# Nanobody mutations at the surface of CutA

The nanobody covered a mixed surface on CutA, a divalent-cation tolerance protein from Gammaproteobacteria. Its CDR2 lay against the target's helices, while its CDR3 reached across a neighbouring loop onto strands bearing aromatic and acidic side chains. All structures and binding outcomes here were predicted by computation, and none was measured in an experiment.

Target sequence: MFQVVLCNCPSRVVAEQIAEQLVTEQLVACVNLVPGITSVYQWQGKIEKEDEVMLLIKTTAEIFDELSARIEALHPYEVPEVIALDIQQGNNAYLDWIAGSLK

Starting nanobody: QVQLQESGGGLVQAGGSLRLSCAASGFTFSRSVMGWYRQAPGKEREFVAWILKLGFTEYADSVKGRFTISRDNAKNTVYLQMNSLKPEDTAVYYCARVRMYGAIELNYWGQGTQVTVSS

Predicted starting complex, target first:
């Protein structure tokens, strides 16, 4: 099953470094970096707003556990966000390319 | 107990170099994000550089290309190599153990070491 995995980073520099490492290790086919993210959440009873950069990661469900563990090792957050969405449809050539890019 | 001890500060002329060291104890150094921050008189403490657990680095724009952060996990030590120093780099430099919950930083600080850059 093909997946898009979402992961937020504290800066573009960190996002680029993680993305490059994951592609190099063939855990992912592609990572899009989405700047301009404002994350809103509750922290210690207060509403916080923080700027982040989101990674949109293309991979497979079979690799997800290894990918998630590797992101945790690379990521500066104590508890990084790593969540997967299944790809319901895609053009076959692109999906084949994803599968062929992975270890 | 987390302990961070900076050293290597001093007086240097503009264009010169200094290397700061920070000896760390009381936590698992190799699994920690470490950083350098600085505080000039009358200003807030500002980010200088991070080094992540597996060696990735990030720098403030004002120091990119001039400063290099590094770590030696065998010695539990983080370093800041400062080249091409400018008078605006004058500050107390603090070593930090950086913990991040989301984008929120909860840092442990060293005592600081003075860096003074004369023109």

Residues are numbered sequentially along each chain, without an antibody numbering scheme. Each mutant was made from the incumbent, the best nanobody up to that point.

## L52Y/E58T

In CDR2, L52 rested on target V14 and P76, while E58 hydrogen-bonded to target S11 and touched V13. The mutant underperformed badly in silico. It could not be placed on CutA with confidence, so no contacts were available to explain the loss.

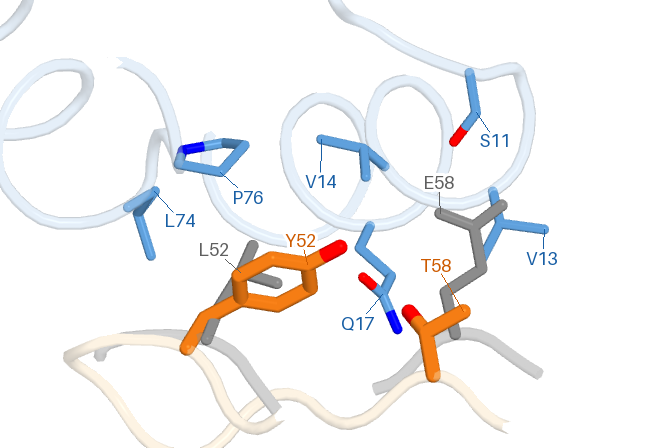
L52Y/E58T near target S11, V14 and P76, with old side chains in gray, new ones in orange and target residues in blue. The close-ups each come from a single predicted structure, whose polar contacts are dashed; a bond that most other predictions lack is treated as absent in the text.

## R99N

R99 in CDR3 lay against target E78 and formed a salt bridge with it. Asparagine was predicted to impair binding. It only grazed E78, probably because the short, neutral amide lacked both the reach and the charge of arginine.

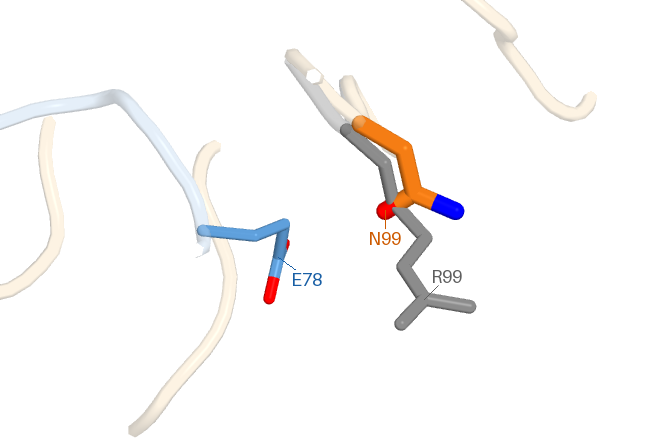
R99N beside target E78.

## F56W/E58T

F56 in CDR2 covered target Q17, I18, Q21 and L74, and E58 met target S11 and V13. This pair underperformed the incumbent in silico. Tryptophan kept the same partners, whereas threonine lost the S11 hydrogen bond and hardly reached the helix. That suggested a cost at position 58, although neither mutation was tested alone.

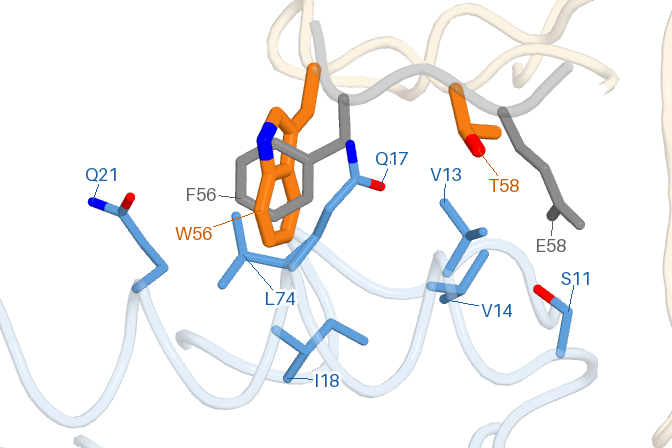
F56W/E58T with target S11, V13, Q17, I18, Q21 and L74.

## G102S

G102 in CDR3 made only glancing contact with target Y41 and Y77. Serine left predicted binding about the same and was not kept. It settled against Y41, a contact apparently too modest to matter.

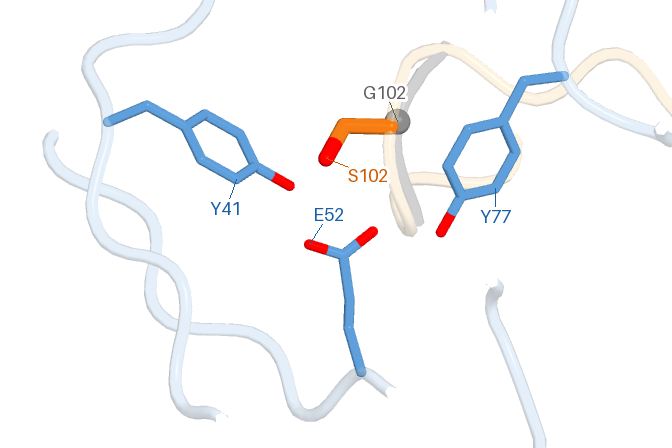
G102S among target Y41, E52 and Y77.

## L54N/T57S

In CDR2, L54 sat on target A73 and L74, and the backbone of T57 hydrogen-bonded to target Q17. The mutations were predicted to impair binding severely. No reliable complex emerged, so any cost of removing leucine's nonpolar contact remained a guess.

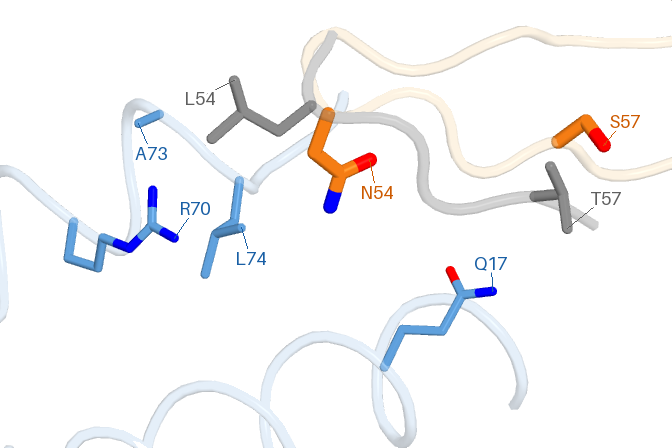
L54N/T57S near target Q17, R70, A73 and L74.

## R99F/M100V

R99 paired with target E78, while its CDR3 neighbour M100 lay on target P76 and Y77 and made a backbone-to-backbone hydrogen bond with E78. In silico, the mutant underperformed by a wide margin. Its placement was uncertain, and the effects of the two mutations could not be separated.

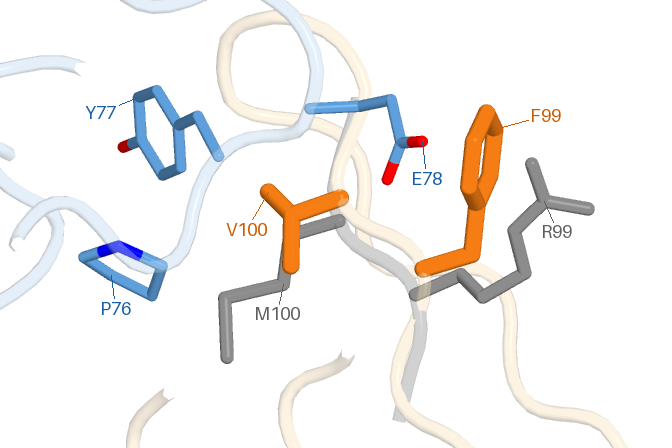
R99F/M100V beside target P76, Y77 and E78.

## G102K

G102, which skimmed target Y41 and Y77, was changed to lysine. The mutant performed about level with the incumbent in silico and was set aside. Lysine leaned on Y41 and formed salt bridges with target E52 and E81. The cost of desolvating and ordering a flexible, charged side chain may have cancelled those gains.

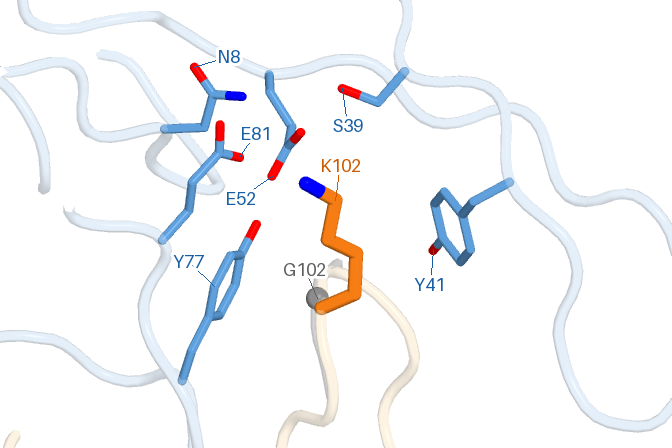
G102K with target Y41, E52 and E81.

## A103K

A103 in CDR3 touched target E50. Lysine was predicted to improve binding, and this mutant became the incumbent. K103 hydrogen-bonded to the backbone of target P10 and D51 and lay along P10, E50 and Y77. Its length probably let the amine reach carbonyl oxygens while the aliphatic stem added packing.

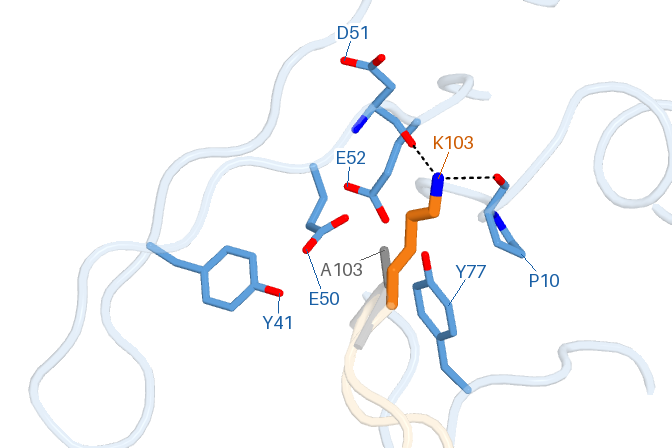
A103K among target P10, E50, D51 and Y77.

## M100F

In the new incumbent, M100 contacted target P10, P76 and Y77 and retained its backbone bond to E78. Phenylalanine underperformed heavily in silico. It lost the P10 contact but kept the others, and binder R99 regained a salt bridge to target E78 that the incumbent lacked. These shifts hardly explained so large a drop, though a rigid ring may have fitted less well than flexible methionine.

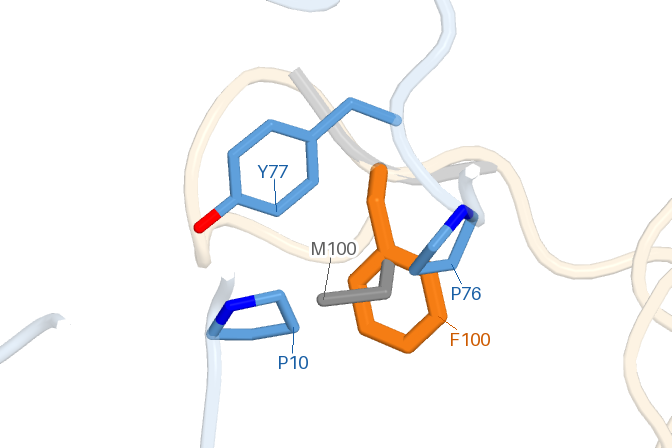
M100F against target P10, P76 and Y77.

## M100I

The same methionine, seated on target P10, P76 and Y77, was replaced with isoleucine. This was predicted to impair binding greatly, and no dependable binding geometry was found. Hydrophobicity alone seemed insufficient here, perhaps because the site needed a slender, unbranched chain.

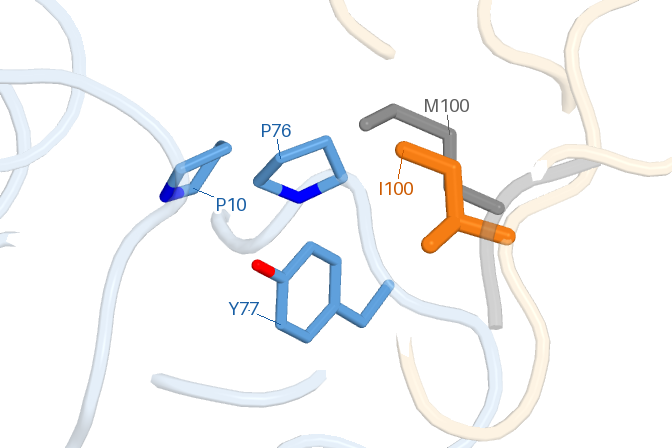
M100I near target P10, P76 and Y77.

## L54E/G102R

L54 rested on target A73 and L74, while G102 just brushed target Y77. The mutant outperformed the incumbent in silico, and both mutations were carried forward. E54 formed a salt bridge with target R70 and still touched L74. R102 hydrogen-bonded to target S39, lay against Y41 and Y77, and bridged to E52 and E81. Matching charges at both sites plausibly helped, but neither mutation was isolated, and lysine at 102 had made the same salt bridges without benefit.

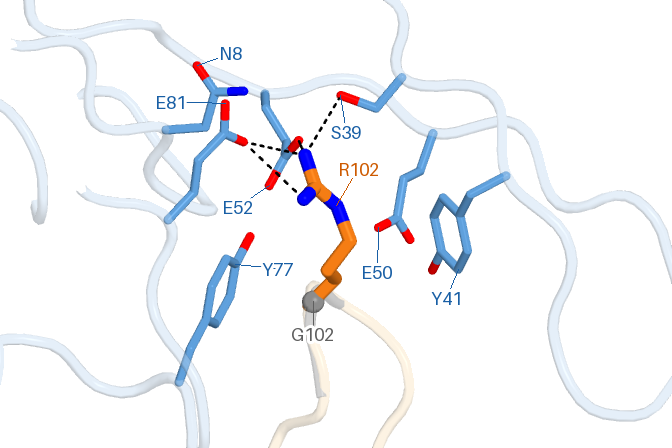
G102R with target S39, Y41, E52, Y77 and E81.

## F56L/T57Y

F56 covered target Q17, I18, Q21 and L74, and T57 held Q17 through a backbone hydrogen bond. Together the mutations were predicted to improve binding, giving a new incumbent. L56 kept all of those partners except Q21, while Y57 preserved the backbone bond and also packed against Q17. The pair may have fitted the helix more closely, though each residue's share was unknown.

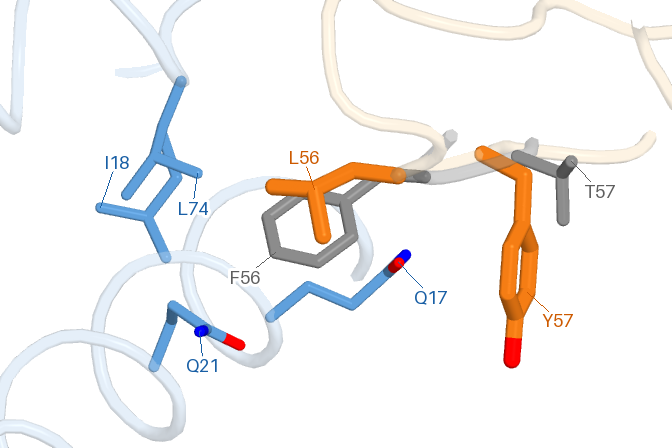
F56L/T57Y against target Q17, I18, Q21 and L74.

## K53L/L56S

K53 in CDR2 hydrogen-bonded to the backbone of target E72 and H75, and L56 touched target Q17, I18 and L74. The mutant sharply underperformed in silico. L53 scarcely reached target A73, and S56 retained only Q17. Losing both an amine at the helix end and a nonpolar cover for I18 and L74 was the likely cause.

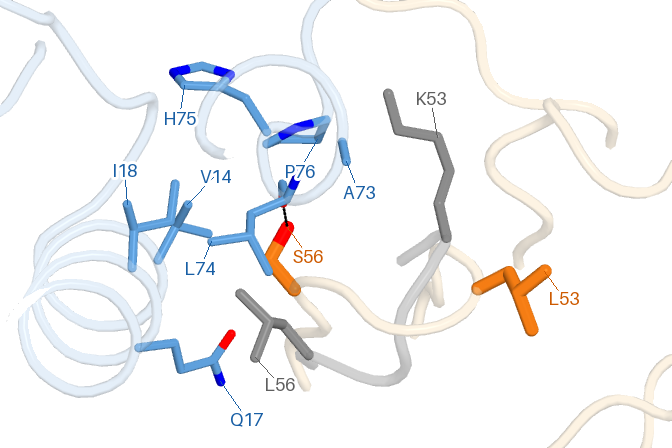
K53L/L56S near target Q17, I18, A73, L74 and H75.

## M100R/R102I

M100 lay on target P76 and Y77, while R102 engaged target S39, Y41, E52, Y77 and E81. The exchange was predicted to impair binding severely. R100 lost P76, and I102 merely grazed target Y77 and V79, with no polar bonds. Binder Y101 gained backbone bonds to target E78 and V79, but these apparently could not offset the losses, which included the bond from binder K103 to target P10.

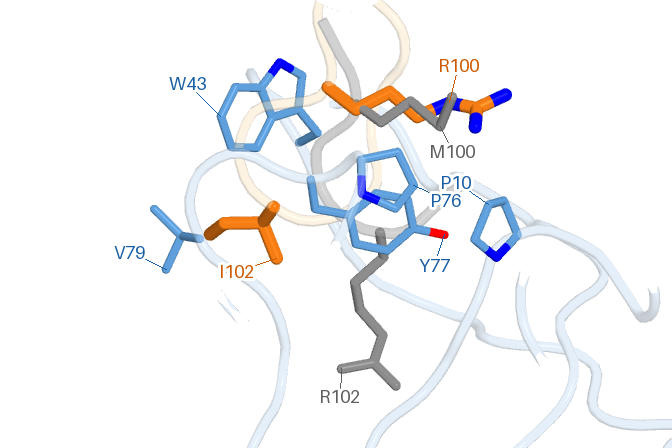
M100R/R102I near target P76, Y77 and V79, with the old binder laid onto the new pose.

## L52F/E58F

L52 touched target P76, and E58 bonded to target S11 while resting on V13. With two phenylalanines, the design underperformed greatly in silico. F52 contacted target V14 and P76, and F58 spread over V13, V14 and Q17. The S11 bond disappeared, as did the bond from binder K103 to target P10. Despite new contacts in CDR3, the bulky rings may have disturbed the seating of both loops.

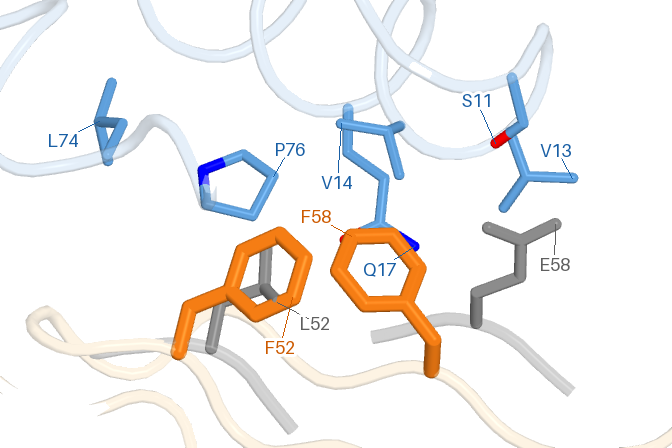
L52F/E58F with target S11, V13, V14, Q17 and P76.

## Y57T/K103P

Y57 lay against target Q17, and K103 bonded to the backbone of target P10 and D51. These mutations were predicted to impair binding by a large margin. T57 kept only its backbone bond. P103 touched target Y41, E50, E52 and Y77 but could donate no hydrogen bond, and binder R102 lost its bond to target S39. The missing polar anchors probably mattered, alongside the lost tyrosine packing.

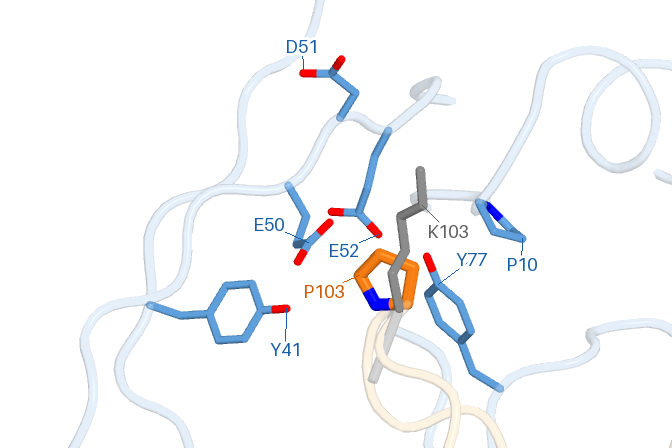
K103P among target P10, Y41, E50, D51, E52 and Y77.

## M100Y/R102Y

M100 sat on target P76 and Y77, and R102 made polar links to target S39, E52 and E81. In silico, the double tyrosine mutant underperformed badly. Y100 kept methionine's contacts and added target P10, but Y102 touched only target Y41. The loss of arginine's network was a plausible reason, and a ring at 100 had already fared poorly on its own.

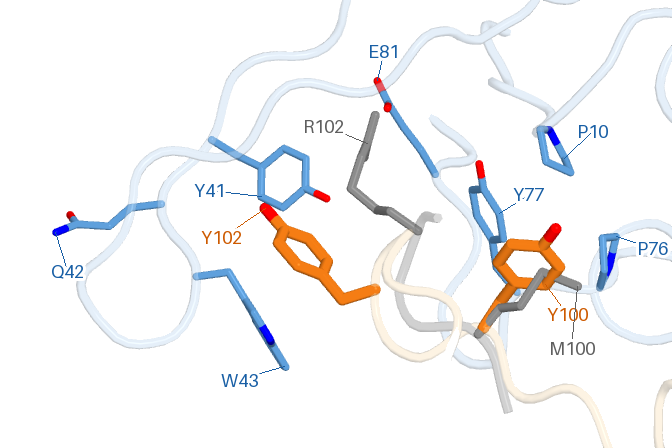
M100Y/R102Y near target P10, Y41, P76, Y77 and E81.

## Y57D/R102S

Y57 leaned on target Q17, while R102 reached past target Y41 and Y77 to E52 and E81. The pair was predicted to impair binding greatly. D57 retained the backbone bond without the packing, and S102 touched and hydrogen-bonded to Y41 but formed no salt bridges. Both shorter side chains probably gave up useful contact.

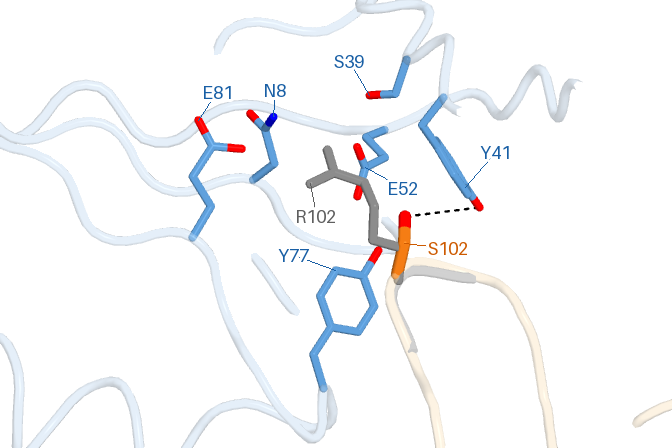
R102S with target S39, Y41, E52, Y77 and E81.

## L56K/Y101A

L56 covered target Q17, I18 and L74, and Y101 in CDR3 rested on target W43 and E78. The mutant underperformed in silico. K56 stayed on Q17 and hydrogen-bonded to target Q21 but left I18 and L74, while A101 kept only W43. The new polar bond seemed a poor trade for packing lost in both loops.

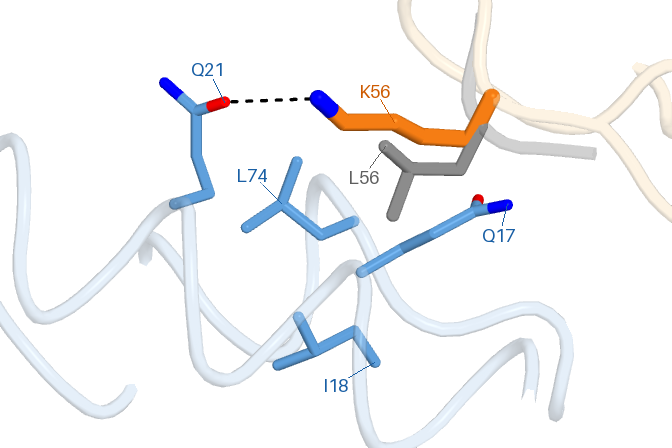
L56K beside target Q17, I18, Q21 and L74.

## L54E/F56L/T57Y/G102R/A103K

The best design overall carried these five mutations. It far outperformed the starting nanobody in silico, and its interface was predicted with confidence.

Final nanobody: QVQLQESGGGLVQAGGSLRLSCAASGFTFSRSVMGWYRQAPGKEREFVAWILKEGLYEYADSVKGRFTISRDNAKNTVYLQMNSLKPEDTAVYYCARVRMYRKIELNYWGQGTQVTVSS

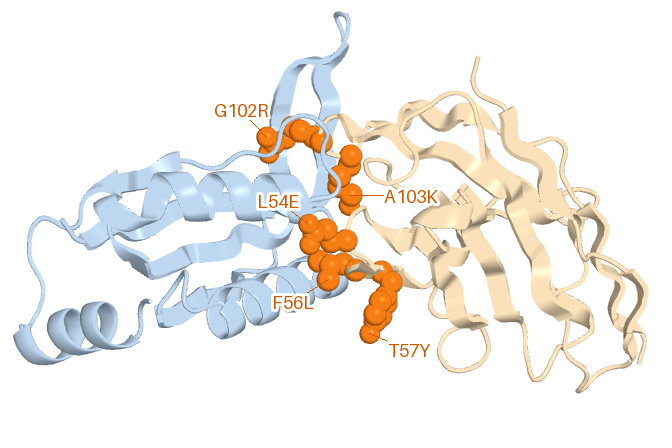
The whole final complex, with CutA in pale blue, the nanobody in pale orange and the side chains that differ from the start as orange spheres.

## What the predictions favored against CutA

In CDR3, the predictions favored long, basic side chains that also made specific hydrogen bonds. K103, reaching the backbone of target P10 and D51, was the only gain traced to a single mutation. R102 suited the site formed by target S39, Y41, E52, Y77 and E81, although it arrived with E54 and salt bridges alone had not been enough. Methionine was preferred at 100, over target P76 and Y77, and arginine at 99, beside target E78. Binder Y101 and the untested I104 covered target W43.

In CDR2, the favored arrangement was moderate nonpolar bulk with polar anchors around it. L52 sat on target P76, L56 on target I18 and L74, and Y57 on target Q17. K53 bonded to the target backbone at E72 and H75, E54 paired with target R70, and E58 bonded to target S11.

The clearest things to avoid were a ring or a branched side chain at 100 and a short, neutral one at 99. On the less direct evidence of paired mutations, the predictions also disfavored aromatics at 52, polar residues at 56, and removal of the hydrogen-bonding side chains at 53, 58, 102 and 103.